Q: The target is a NUDIX hydrolase from Chengkuizengella: MRPIKNITKAAITLNDKILLTKNKDKDGDYFLLPSEPQKSGEQLRVTLKRGFTTKSGYEIDVHEMLYVKEYMAEYYDNPEWEKETHQVDYYFKCNFSKDEITNANKLNLDKNIYEWIDLEALDGVRVYPEDLENILKYGHS

The starting minibinder is: NLKGLSKKDQKEARRIMKQMKKIRAKIRKTAFLVTEAEDNGDKKKAAKYSKKLKKLRKKLERKYDRLLKVLAKQ

Computed backbone of the complex, before any changes:
């Protein structure tokens, strides 16, 4: 029996842009929020901070929870291994820590993985979750 | 953030944080080197630095685990 999977998602903003990860499928480029699956024995905010810091080498501050999205097995086309899937995604507002933003325009993020997208341009790109813009505008802690 | 710890545990936490800061700097530098090697078409260097980056991330993960155990004593 598979446990409930808790996935943390970082909405990292700087200079009216949001940091996303770049991915490809048969339909072209699409963008996701940086994420980290919750580690046993860690609070959600600790998991997200650790996951991002470990991958990027840059520290973030994790602030209010913006949204929670739940995925149940009935929403998937039924491969046998997904029939018991239960996943909860937790979206947090994040910023780079003050020490990191002192040189904000010189952050050496891997451009093959990360891309800064203008917040005003989100409706023009394939991004998931599809309601990300609403989450950012109307999310409450 | 360390005030709930004994002086011994505060010293250990600060030591781990210092080590983590050095590893984070290496991660940032190594990620740049991967990108630079890829931009130059140098597949051997890109693969070499990618392996180093993976090892650095694992090392930082272990330091994080240890730090969190120390902080849990608060």
């Amino acid at each position: 029996m598979r446990p409930i999977k808790n996935i943390t998602k970082a909405a990292i903003t700087l200079n009216d842009k949001i940091l996303l990860t770049k991915n490809k499928d048969k339909d072209g480029d699409y963008f996701l929020l940086p994420s980290e699956p919750q580690k046993s024995g860690e609070q959600l905010r600790v998991t997200l901070k650790r996951g991002f810091t470990t991958k990027s080498g840059y520290e973030i501050d994790v602030h209010e929870m913006l949204y929670v999205k739940e995925y149940m097995a009935e929403y998937y086309d039924n491969p046998e291994w997904e029939k018991e899937t239960h996943q909860v995604d937790y979206y947090f507002k994040c910023n780079f820590s003050k020490d990191e933003i002192t040189n904000a325009n010189k952050l050496n993020l891997d451009k093959n993985i990360y891309e800064w997208i203008d917040l005003e341009a989100l409706d023009g790109v394939r991004v998931y979750p599809e309601d990300l813009e609403n989450i950012l505008k109307y999310g409450h802690s | 953030n360390l005030k709930g710890l004994s002086k011994k545990d505060q010293k250990e936490a600060r030591r781990i944080m210092k080590q983590m800061k050095k590893i984070r700097a290496k991660i940032r530098k190594t990620a740049f080197l991967v990108t630079e090697a890829e931009d130059n078409g140098d597949k051997k260097k890109a693969a070499k630095y990618s392996k180093k980056l993976k090892k650095l991330r694992k090392k930082l993960e272990r330091k994080y685990d240890r730090l969190l155990k120390v902080l849990a004593k608060q």

A: Every structure and effect here comes from comparing computer predictions of the interface, and none is measured.

Q: What do the binder replacements R24->E and L60->I do together?

A: They are expected to help, and this design becomes the baseline. In the first helix, E24 still touches target T53 and G57, but loses arginine's backbone hydrogen bond to G57 and salt bridge to E100, and sits near like-charged E59. In the second helix, I60 rests against target T54 instead of T53. Binder K21 also gains a salt bridge to target E59. Neither replacement can be credited alone.

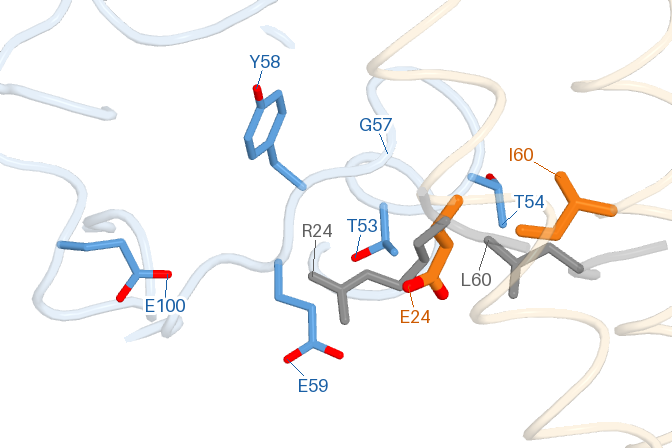
R24->E and L60->I near target T53, T54, G57 and E59, with old side chains gray, new ones orange and target residues blue. Here and below, any dashes link polar atoms that lie close in one sampled model; the text goes by what most predictions agree on, which may be fewer bonds.

Q: How about Y64->F, in the binder's second helix?

A: It is predicted to diminish binding. Tyrosine lies against target K39, E42 and R50 and hydrogen-bonds to E42. Phenylalanine touches R50 and T53 but has no hydroxyl for that bond, a likely cost on this charged patch.

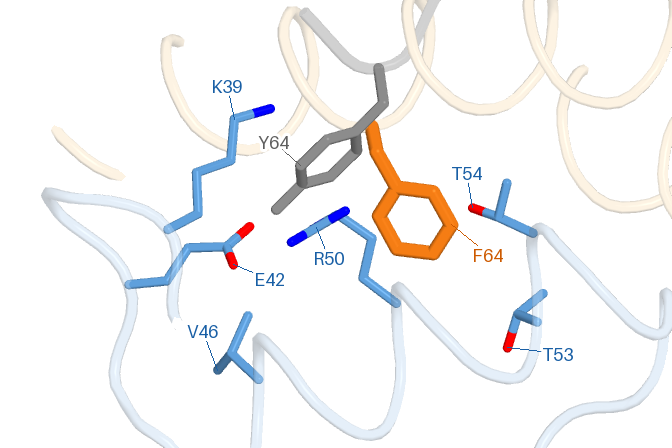
Y64->F with target K39, E42, R50 and T53.

Q: What happens with E24->K?

A: This is expected to hurt. Lysine keeps the contacts with target T53 and G57 and removes the like-charge pairing with E59. However, binder K21 loses its salt bridge to E59, and binder Y64 its hydrogen bond to target E42. Complementary charge at position 24 appears not to be enough.

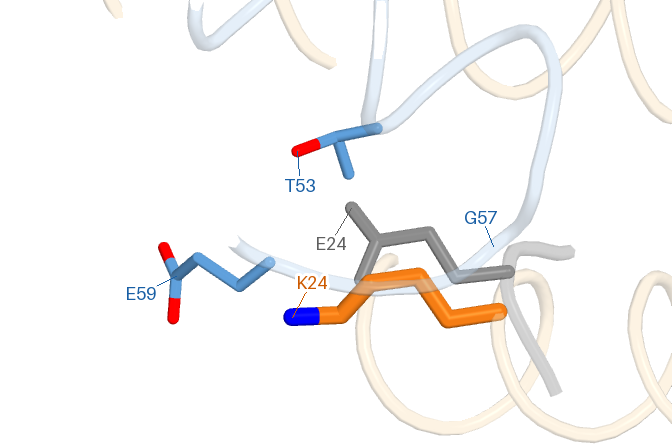
E24->K with target T53, G57 and E59.

Q: And R57->W, in the second helix?

A: Predicted binding drops sharply. Arginine lies along target K55, hydrogen-bonds to its backbone and forms a salt bridge with D110. Tryptophan is bulky and uncharged, probably a poor substitute, and the binder has no reliable placement.

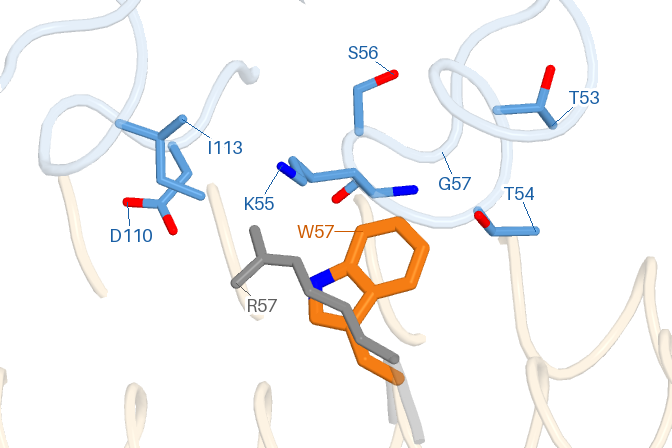
R57->W overlaid on the earlier design's pose, near target K55 and D110.

Q: What does Y64->N do?

A: It is expected to hurt badly, leaving the binding arrangement uncertain. Asparagine can form hydrogen bonds, but is probably too short to cover target K39, E42 and R50 as the ring does.

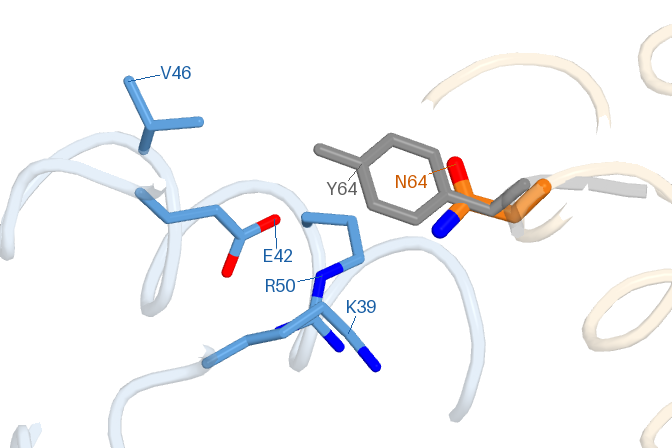
Y64->N superimposed on the earlier design's pose, near target K39, E42 and R50.

Q: How does E24->Y fare?

A: The replacement is predicted to diminish binding. Tyrosine touches target T53 and G57 just as glutamate does, so its ring finds no new partner, while binder K21 loses its salt bridge to target E59.

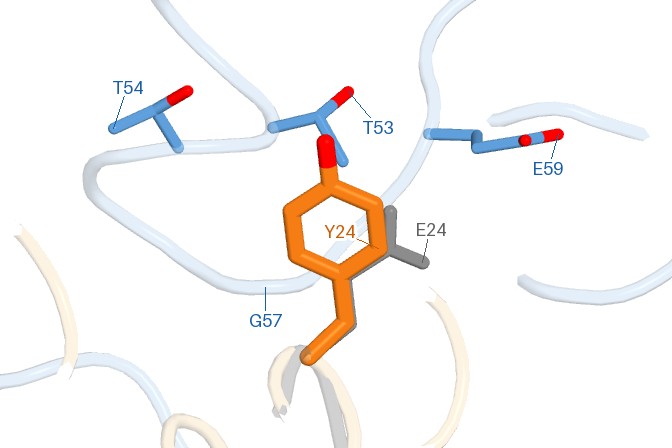
E24->Y with target T53, G57 and E59.

Q: What about T35->V, in the first helix?

A: A large loss of binding is predicted, with no dependable docking. Threonine rests against K111 in a target loop. Valine has a similar shape but no hydroxyl, which suggests that polarity matters here.

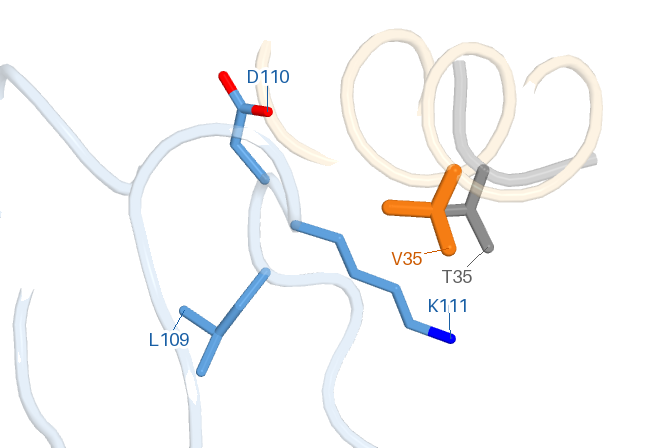
T35->V overlaid on the earlier design's pose, near target L109, D110 and K111.

Q: What comes of E38->K with I60->M?

A: The pair is expected to hurt greatly, and the complex is no longer modelled with confidence. In the baseline, binder E38 only grazes target N112, and binder I60 meets target T54. Either the charge reversal or the longer, more flexible methionine could be responsible.

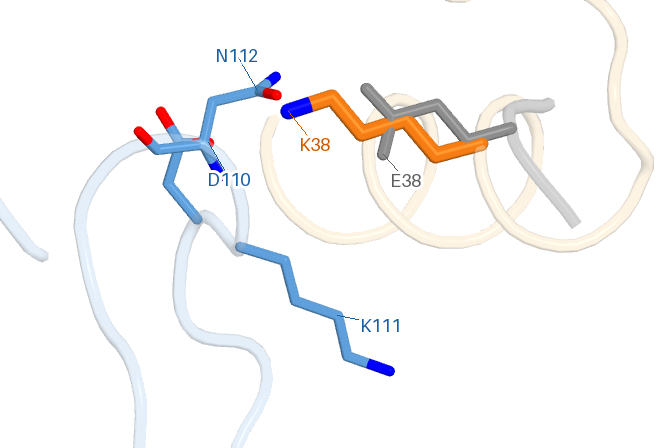
E38->K superimposed on the earlier design's pose, near target K111 and N112.

Q: What is the effect of T35->N?

A: It is predicted to boost binding greatly, and the baseline now carries N35. Asparagine keeps the contact with target K111 and adds hydrogen bonds to the backbone of L109 and K111. Its amide can both donate and accept such bonds, and seems well placed to grip this loop.

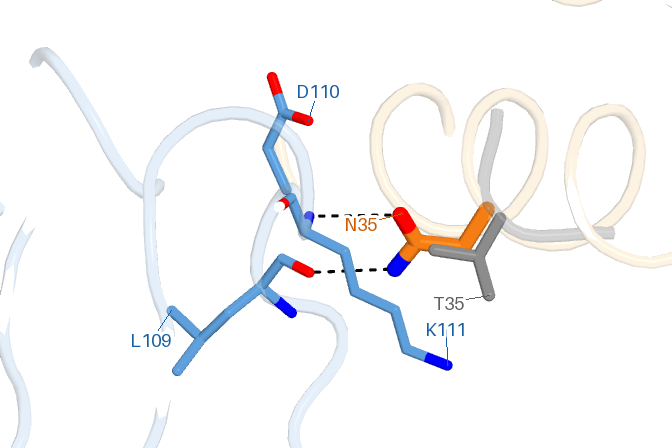
T35->N with target L109, D110 and K111.

Q: And N35->Q together with D39->S?

A: Predicted binding falls steeply, and the binder's position becomes unclear. Glutamine carries the amide one carbon farther out, perhaps misaligning it with the backbone of target L109 and K111. Serine removes the charge behind binder D39's salt bridge to target K111. The two effects cannot be separated.

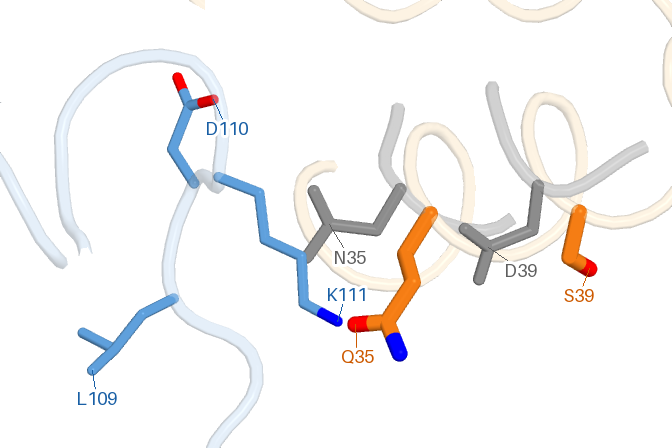
N35->Q and D39->S with target L109, D110 and K111.

Q: What does Y64->F do on this baseline?

A: It is again expected to hurt. The ring stays against target E42 and R50, but loses the K39 contact and the hydrogen bond to E42. That bond disappears in both phenylalanine designs, supporting a role for the hydroxyl.

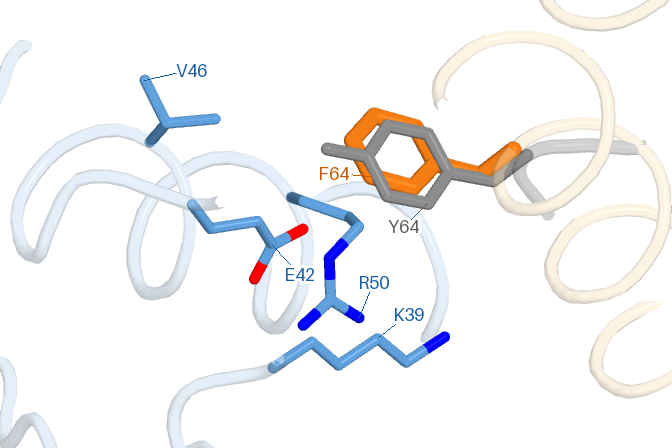
Y64->F with target K39, E42 and R50.

Q: How about N35->D?

A: This is predicted to diminish binding severely, and no trustworthy pose emerges. Aspartate matches asparagine in size but cannot donate hydrogen bonds to backbone carbonyls, so it probably loses the hold on target L109 and K111.

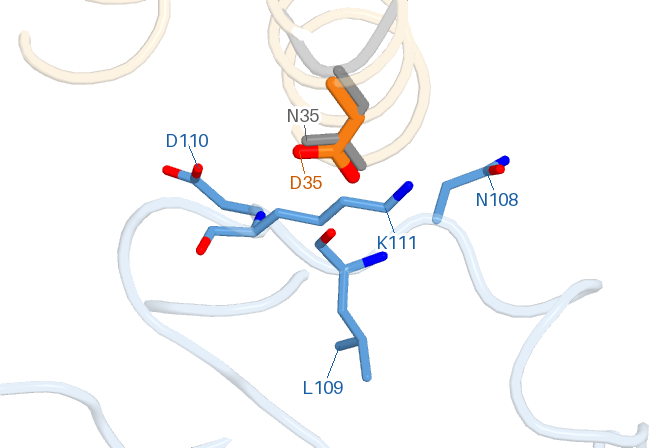
N35->D overlaid on the earlier design's pose, near target L109, D110 and K111.

Q: What happens with E24->A?

A: Alanine is expected to help, and joins the baseline. It touches only target G57, giving up the T53 contact and the like-charge pairing with E59. Binder K21's salt bridge to target E59 goes too, so losing that bridge cannot by itself explain the lysine and tyrosine results. A small, neutral side chain may simply fit best against this loop.

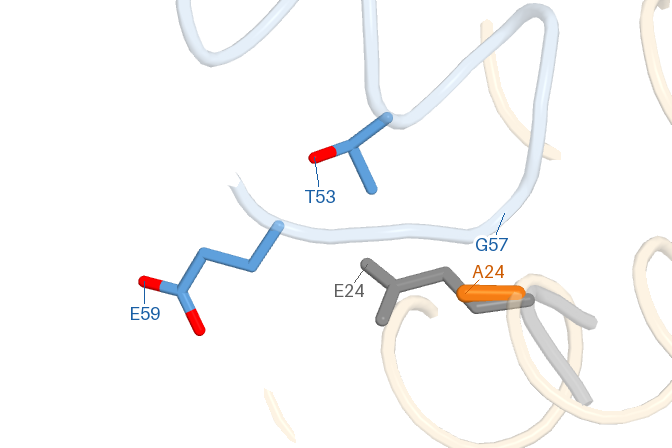
E24->A with target T53, G57 and E59.

Q: What do A24->L and Y64->R do together?

A: They are expected to hurt considerably. Leucine reaches target T53 as well as G57. Arginine still touches target R50 but loses the hydrogen bond to E42 and brings positive charge close to K39 and R50. The binder shifts, and its D65 loses a salt bridge to target K39. Repulsion is a plausible cause, though leucine may contribute.

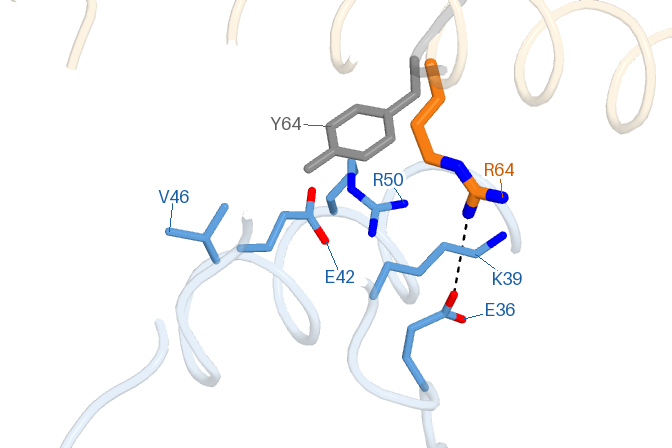
Y64->R with target K39, E42 and R50.

Q: And S50->M, in the second helix?

A: Predicted binding is essentially unchanged, so the baseline keeps serine. Serine only brushes target N112, and methionine only brushes D110 and N112, suggesting a position at the rim of the interface.

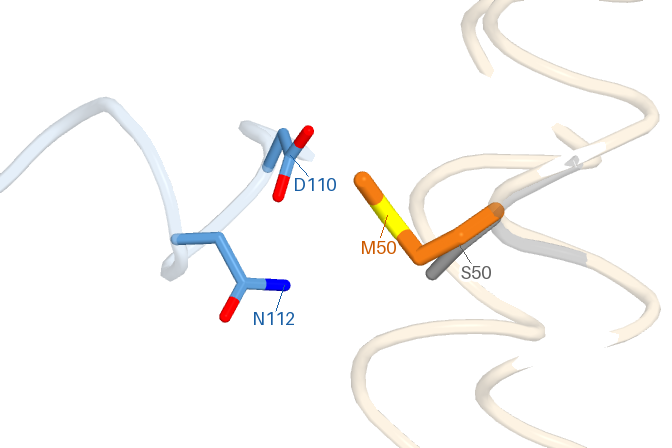
S50->M with target D110 and N112.

Q: How does N35->D fare with A24 in place?

A: Once more, it is predicted to diminish binding greatly. This time the binder docks, and aspartate touches target K111 without the backbone hydrogen bonds to L109 and K111, which supports their importance. Binder L53 and Y64 also lose contact with target D110 and K39, respectively.

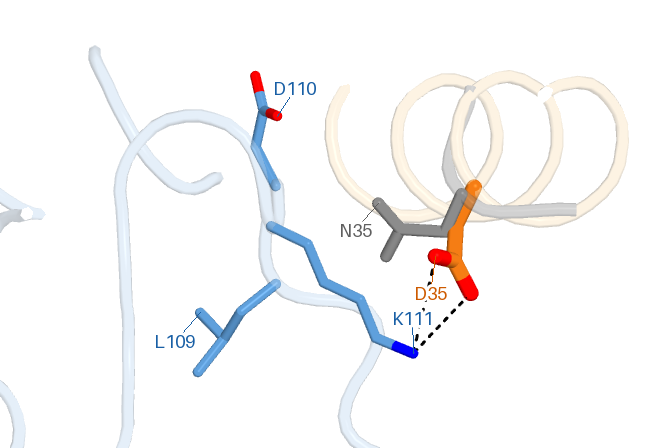
N35->D with target L109, D110 and K111.

Q: What about R28->N with R57->K?

A: The combination is expected to hurt heavily, leaving no credible pose. Binder R28 lies against target G57 and Y58 and hydrogen-bonds to the G57 backbone, which the shorter asparagine may not reach. Lysine keeps binder R57's charge, but may not hold both the target K55 backbone and D110 as arginine's broad tip does. Either replacement could be the cause.

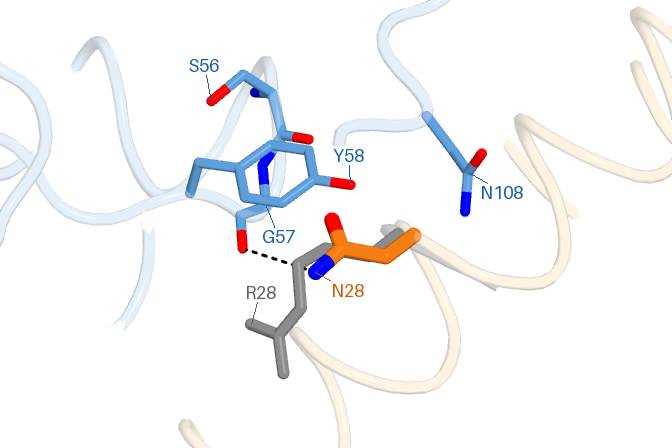
R28->N with target G57, Y58 and N108.

Q: Which design ranks best overall?

A: The one carrying R24->A, T35->N and L60->I, which is predicted to bind far better than the start, with a confidently modelled interface: NLKGLSKKDQKEARRIMKQMKKIAAKIRKTAFLVNEAEDNGDKKKAAKYSKKLKKLRKKIERKYDRLLKVLAKQ

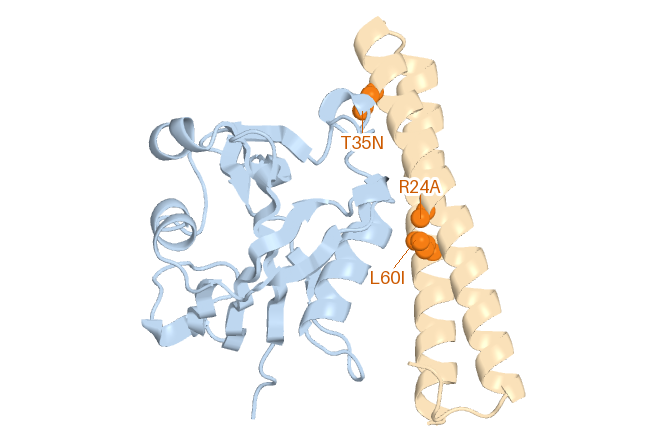
The whole final complex, with the target pale blue, the binder pale orange and the side chains that differ from the start as orange spheres.

Q: What does this target want from a binder?

A: The predictions favor polar side chains that reach the target's backbone. The clearest case is asparagine at binder position 35, bonded to target L109 and K111. They also favor arginine at 57, linking target K55 and D110, and tyrosine at 64, covering target K39, E42 and R50 with its hydroxyl bonded to E42. Small alanine suits position 24 beside target G57, while position 50 accepts serine or methionine.

Binder R28 against target G57 and Y58, E38 by N112, D39 paired with K111 and I60 against T54 seem worth keeping, though these positions change only in paired replacements, so their individual value is uncertain.

The predictions argue against valine or aspartate at binder position 35, tryptophan at 57, lysine or tyrosine at 24, and any replacement at 64 that gives up the ring or its hydroxyl.